# Minibinder variants against PAI 1

An asparagine sits among isoleucines and threonines on a helix of the target, protease synthase and sporulation negative regulatory protein PAI 1 from Lactobacillales. All structures and outcomes here are model predictions, and none has been measured.

Target sequence: MHIKELDLTDLNELQKVSTETFYDTFAAQNTEQNMQDYLVNSYKLEKLSAELENKNSFFYFVLNDTNEVMGYLKLNVNDAQSEDDFENALEIERIYIRKAFQKQGLGKILYNIATTRAVQLGKRRIWLGVWEHNQNAKAFYQHLGFDFVGSHIFNMGNDPQTDLIMVKTI

Starting binder sequence: RFKDLDLDLSDDDLIDQRTHRDPADGTIYEVKTYRAVDNGRDVNVLVVIAYDEDDPDDPWVFEIILPR

Co-folded model of the target and the binder:
Amino acid sequence: MHIKELDLTDLNELQKVSTETFYDTFAAQNTEQNMQDYLVNSYKLEKLSAELENKNSFFYFVLNDTNEVMGYLKLNVNDAQSEDDFENALEIERIYIRKAFQKQGLGKILYNIATTRAVQLGKRRIWLGVWEHNQNAKAFYQHLGFDFVGSHIFNMGNDPQTDLIMVKTI
Amino acid sequence: RFKDLDLDLSDDDLIDQRTHRDPADGTIYEVKTYRAVDNGRDVNVLVVIAYDEDDPDDPWVFEIILPR
């Protein structure tokens, strides 16, 4: 198992993995039209390329010994964060595990990468948004010491959904 | 994974070292940052040892290669 920070040479694999994992996570609770509208607009190559070039955003793959991508992570700091109110903080914007590799402890591994980068960058807080109905993720982050502090709207196509904002001081 | 980078990770290449205890669960993070070369490219390597303070004999050991 090894961890790689992504650059532009990973663009096509990033699009593949991010589209797959998002669809697998949310397709059962959303219309196919809203899913495709979101995926086309949010994971198009031009947008992912700009995110990969942003010096305040960091993408990671976790790969097995045969170089298969098992999961990925997107971290943001400073002005790349999706909310303005989090000084001295690191955002976990995307954290996903491909279906074939779930239930193998990879969630903690991806979280440990986020904590490591927060420590290395001198950040004092980690925050994330979690879909209000994702009870497993809410329980996972509460056990890691995150607290609920607010909410924001996440638009799935034309369907506004609520994400809860969770914050941990480290 | 420690690969062929061992020859490039000397004390002379160490540029940062931090230890952090997570107060929520007692996890200790020992992070050393080295300048190195990976496949002919200049990189920074984070060598990370993460462990529960109550179970230090079962650490997560990994490295993160950061482009420079």

That asparagine is N112. The 68-residue binder lays four strands across it and its helical neighbors I109, T115, T116, V119 and Q120, and also reaches target strand residues such as I3 and K168. Each trial edits the best design so far and is compared with it.

## Trial 1: R1M and Y29G

With R1M in a loop and Y29G in strand 2, the design ranks lower. Binder R1 has no stable contact, whereas Y29 hydrogen-bonds to target N112 and rests against N112 and T115. The variant cannot be placed reliably on the target. Losing the tyrosine is the likelier cause, though the edits are not separated.

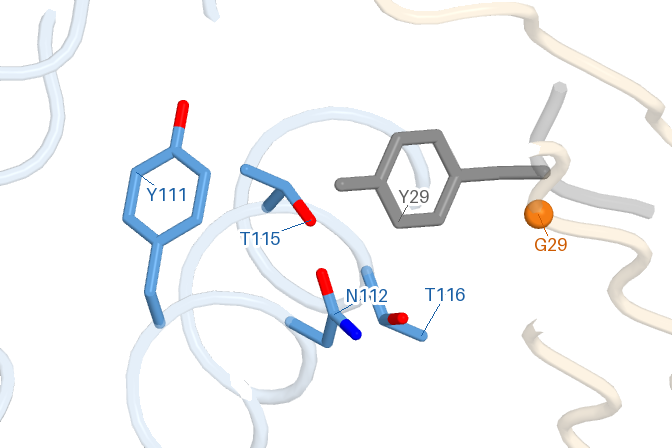
Y29G near target Y111, N112, T115 and T116, with the old side chain gray, the new one orange and target residues blue. The close-ups each come from a single predicted structure, whose polar contacts are dashed; some don't hold up in repeat predictions, and the text doesn't count them.

## Trial 2: W60M

W60M, in strand 4, raises predicted affinity and is carried forward. Both side chains lie against target I109, so the contacts alone do not explain the gain. A flexible methionine may fit beside the helix more easily than a bulky indole.

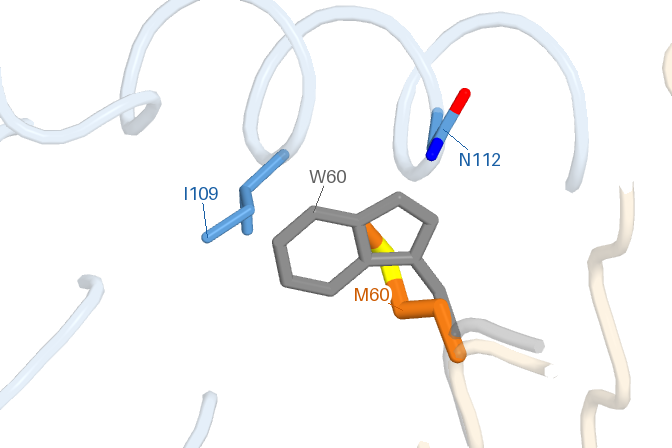
W60M beside target I109 and N112.

## Trial 3: Y29N

The calculation disfavors Y29N. With tyrosine's hydrogen bond to target N112 and its packing on N112 and T115 removed, no dependable binding mode emerges. Asparagine can also form hydrogen bonds, but probably lacks the reach and broad surface needed here.

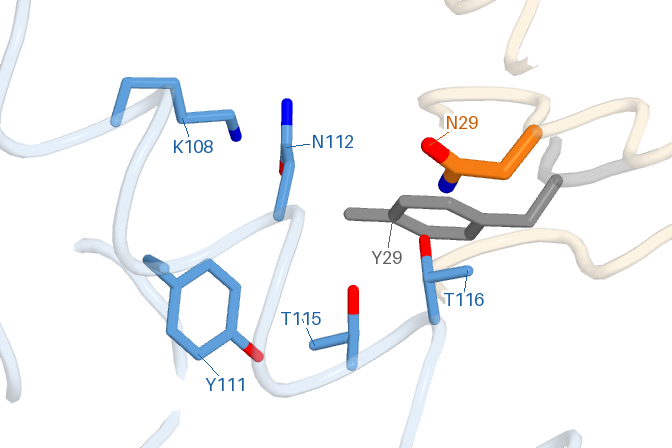
Y29N with target K108, Y111, N112, T115 and T116.

## Trial 4: F2M

F2M leaves the ranking about level and is not kept. In the binder's N-terminal loop, phenylalanine touches target M1, while methionine finds no lasting partner. That contact appears to contribute little.

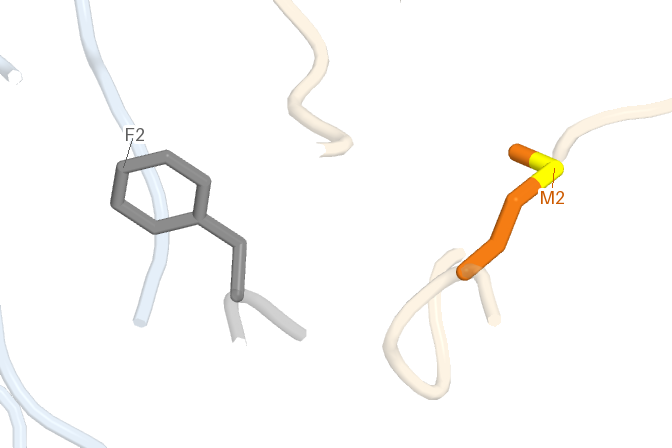
F2M, with the old binder laid onto the new pose and no target residue close enough to draw.

## Trial 5: A24I

Predicted affinity is essentially unchanged by A24I, so alanine stays. This loop residue only grazes target L144, G145 and K168. Isoleucine reaches far enough to pack against G145 and K168, but the added contact brings no evident benefit.

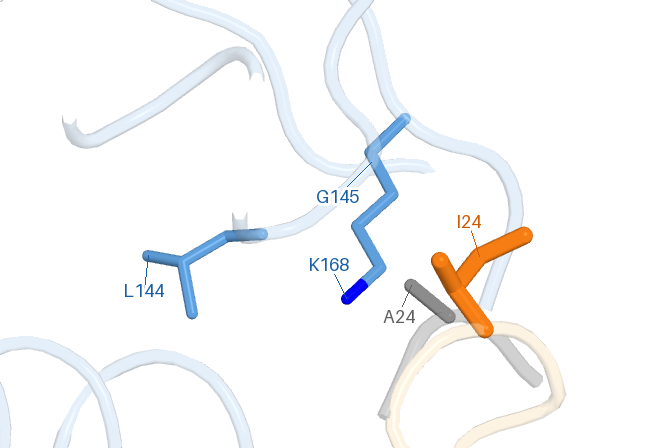
A24I near target L144, G145 and K168.

## Trial 6: F62S

F62S, in strand 4, is predicted to destabilize the complex. Phenylalanine spans target I3 and N112, linking a strand to the helix, and the serine variant has no well-defined placement. A small hydroxyl side chain presumably leaves that space unfilled.

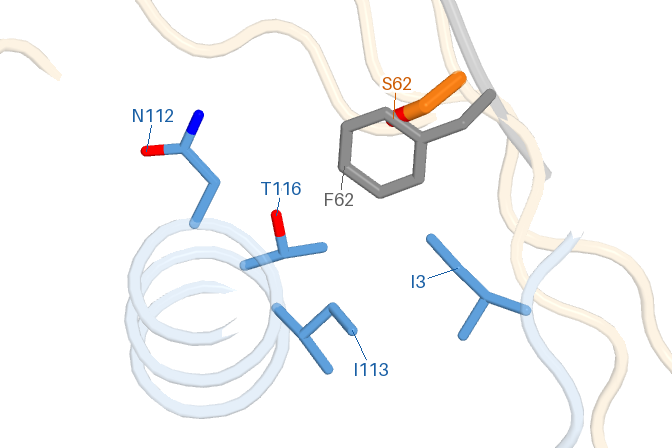
F62S among target I3, N112, I113 and T116.

## Trial 7: L66N

The calculation is indifferent to L66N, and the edit is dropped. Leucine in strand 4 lies against target E5 and R117, while asparagine merely brushes E5. Elsewhere, binder F62 gains target I113, and binder R68 hydrogen-bonds to the backbone of target N54 and S57, which may offset the loss.

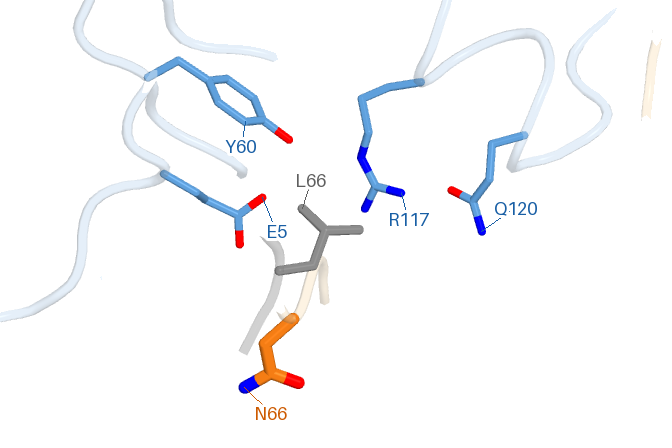
L66N with target E5, Y60, R117 and Q120.

## Trial 8: A24E

A24E ranks about the same and is set aside. Glutamate packs against target K168, which alanine only skims, yet the new salt bridge to that lysine comes from binder D25. Binder I64 and P67 gain target I3 and E5, while binder H20 and V48 lose I170 and T116. Position 24 seems to tolerate both hydrophobic and acidic side chains.

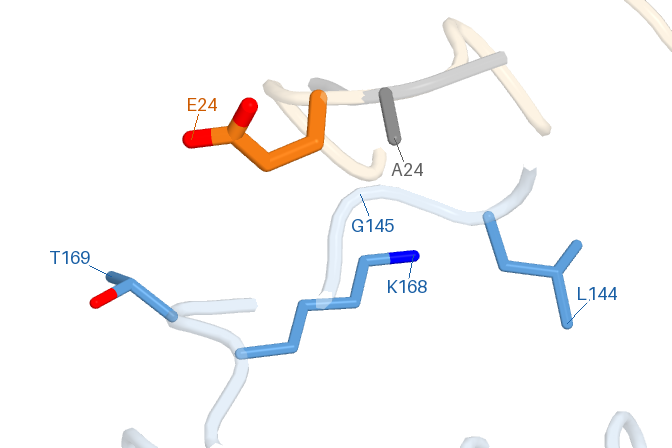
A24E near target L144, G145, K168 and T169.

## Trial 9: F62V

F62V is inferior by the score. Without the ring that meets target I3 and N112, the binder's position again becomes uncertain. Since valine and serine both fall short, hydrophobicity alone seems insufficient, and size or reach probably matters.

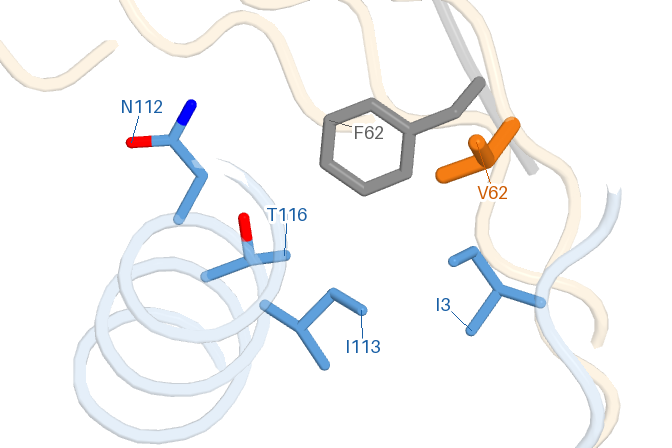
F62V among target I3, N112, I113 and T116.

## Trial 10: V48N

V48N, in strand 3, makes no clear difference to predicted affinity, and valine remains. Asparagine preserves the packing on target T116 and adds a hydrogen bond to it. Binder V31, L46 and F62 also gain target V119, T116 and I113, respectively. The cost of stripping water from an amide may cancel these gains.

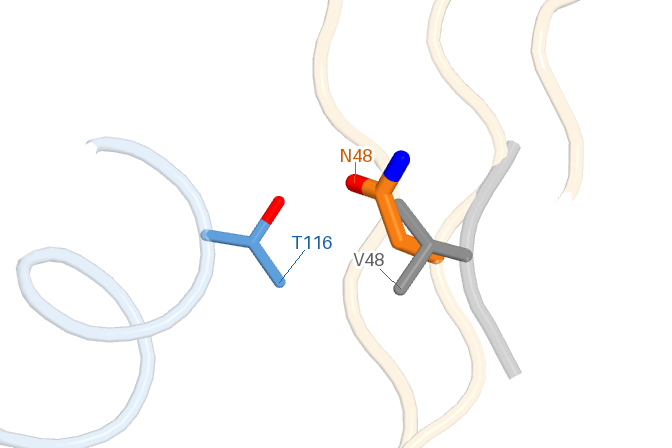
V48N beside target T116.

## Trial 11: D25T

The calculation favors the loop edit D25T, which joins the best design so far. Aspartate's salt bridge with target K108 gives way to threonine packing against L144, while binder F62 and P67 pick up target I113 and E5. Exposed salt bridges often contribute little, so the new packing may be worth more.

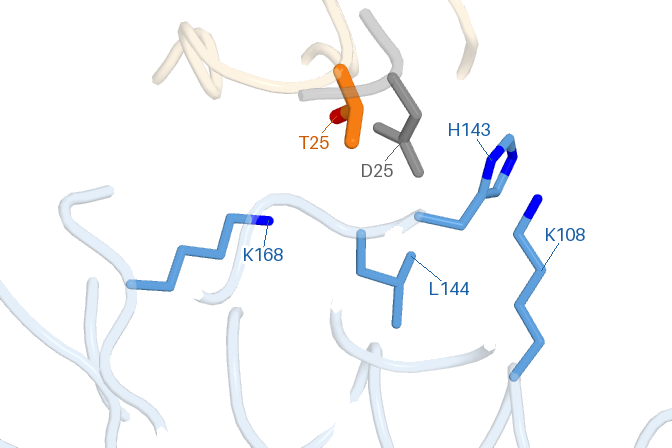
D25T with target K108, H143, L144 and K168.

## Trial 12: L46K

L46K, in strand 3, ranks far lower. Leucine sits against target Q120, and with lysine the model cannot settle on a bound arrangement. A plausible reason is that a positive charge replaces nonpolar packing close to target R117, itself positive.

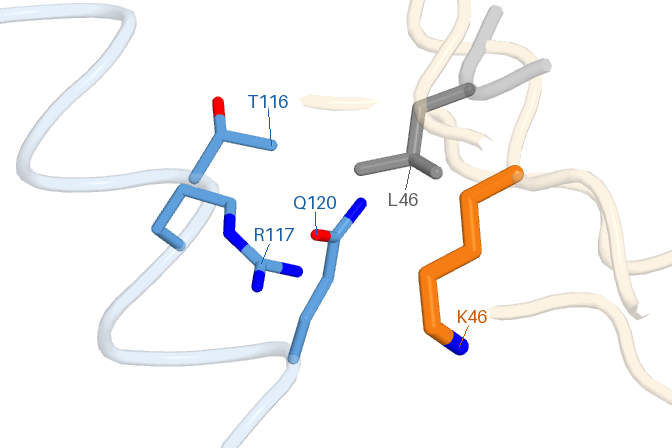
L46K near target T116, R117 and Q120.

## Trial 13: F2Y and D6K

Together, F2Y and D6K are superior by the score, and both are kept. Neither loop position holds a persistent target contact in this comparison, before or after, and binder L66 and P67 lose target E5. The contacts do not explain the gain, and neither edit can be credited alone.

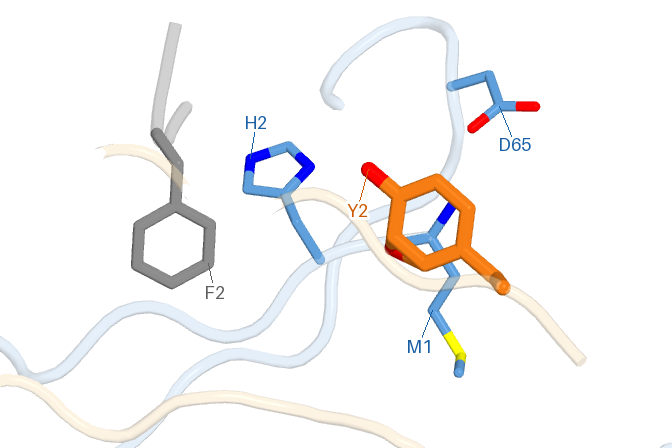
F2Y near target M1, H2 and D65, with the old binder laid onto the new pose.

## Trial 14: M60Y and F62L

Predicted affinity is lower with M60Y and F62L. Methionine meets target I109 and N112, but tyrosine scarcely reaches N112. Leucine retains phenylalanine's contacts with target I3 and N112 but loses I113. Binder Y29 and T25 also let go of target N112 and L144, despite gains elsewhere at Q120 and I170. Either edit, or both, could be responsible.

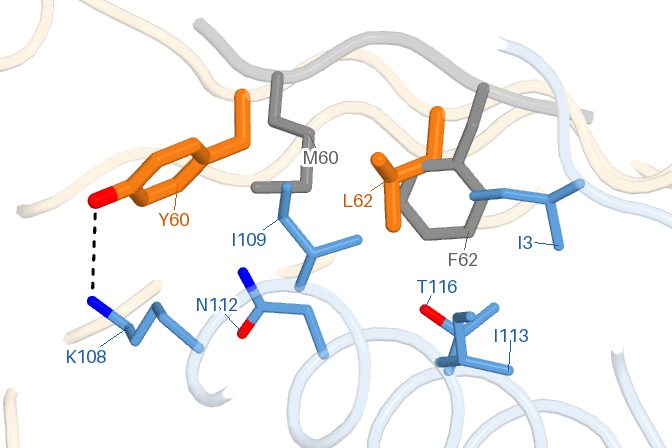
M60Y and F62L with target I3, I109, N112 and I113.

## Trial 15: V48Q

V48Q is disfavored by the calculation. Valine simply rests on target T116, whereas glutamine packs against and hydrogen-bonds to both T115 and T116. The pose shifts, however: binder R18 gains target V119 and H20 gains G122 and R124, while binder Y29 loses N112 and T25 loses L144. Because asparagine is tolerated here, extra length is a likelier problem than polarity.

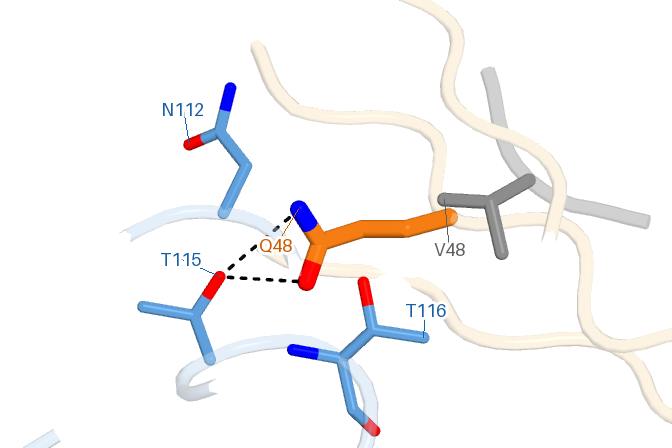
V48Q beside target N112, T115 and T116.

## Trial 16: A50V

A50V, in strand 3, is predicted to stabilize the complex and is retained. Both residues make only glancing contact with target N112, and binder I64 loses target T116, so the contacts offer no explanation. Valine's preference for strands may help steady the binder's sheet.

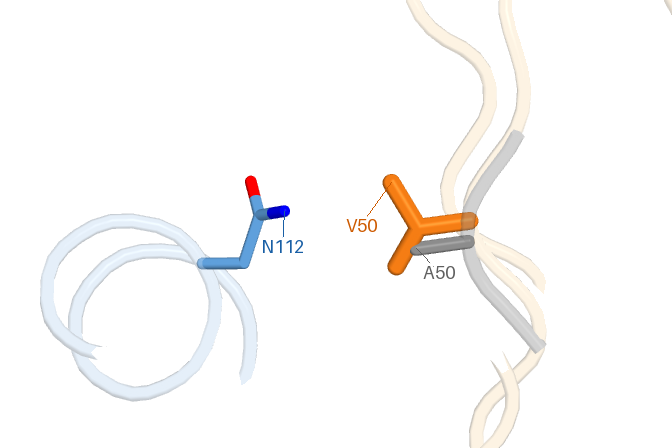
A50V beside target N112.

## Trial 17: R18W and Y29P

The design with R18W and Y29P ranks lower. In strand 1, tryptophan keeps arginine's packing on target V119 and adds T116, but forfeits the hydrogen bond to the V119 backbone. Proline loses tyrosine's contacts with target N112 and T115 and, lacking a backbone NH, may distort strand 2. Other contacts form at target I3 and I109 and lapse at I170, Q120 and N112. The result fits the earlier Y29 replacements, but the effect of R18W is unresolved.

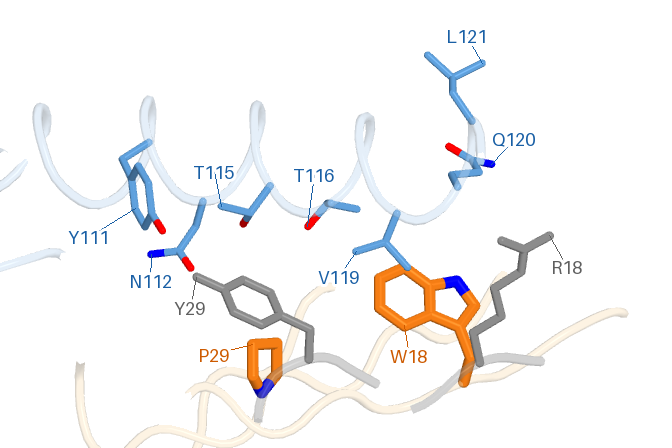
R18W and Y29P with target N112, T115, T116, V119 and Q120.

## Trial 18: M60D

M60D is about equal by the score, so methionine stays. Aspartate gives up the packing on target I109 and N112 and gains no steady partner. That packing thus appears dispensable, and the benefit of W60M may owe more to removing tryptophan than to adding methionine.

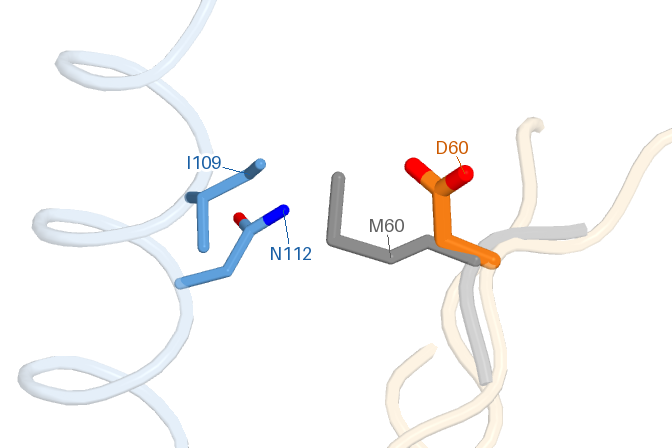
M60D near target I109 and N112.

## The best design overall

The best design carries F2Y, D6K, D25T, A50V and W60M. It ranks far higher than the start, and its interface is predicted with confidence.

Final binder sequence: RYKDLKLDLSDDDLIDQRTHRDPATGTIYEVKTYRAVDNGRDVNVLVVIVYDEDDPDDPMVFEIILPR

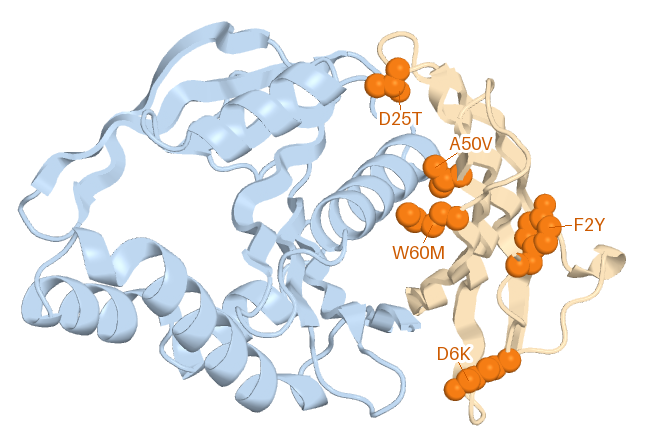
The whole final complex, with the target pale blue, the binder pale orange and side chains that differ from the start as orange spheres.

## What this target wants from a binder

The predictions favor a sheet that presents aromatic and aliphatic side chains to the target's helix. Binder Y29, L46 and F62 appear to carry the interface: a tyrosine to hydrogen-bond with target N112 and cover T115, a nonpolar leucine against Q120, and a large hydrophobic ring reaching I3. Around them, binder R18 bonds to the target's V119 backbone, H20 meets V119 and I170, V31 lies on T116 and D22 pairs with K168, though none of these is tested alone.

The calculation also prefers threonine to aspartate at binder position 25, valine to alanine at 50, methionine to tryptophan at 60, and Y2 with K6 as a pair. Position 48 suits a compact side chain, either valine or asparagine, while 24, 60 and 66 each accept a polar replacement.

The predictions argue against shrinking Y29 or F62, placing glutamine at 48 and, most strongly, placing lysine at 46. Extra hydrogen bonds need not raise predicted affinity, particularly when they come with a shift that separates binder Y29 from target N112.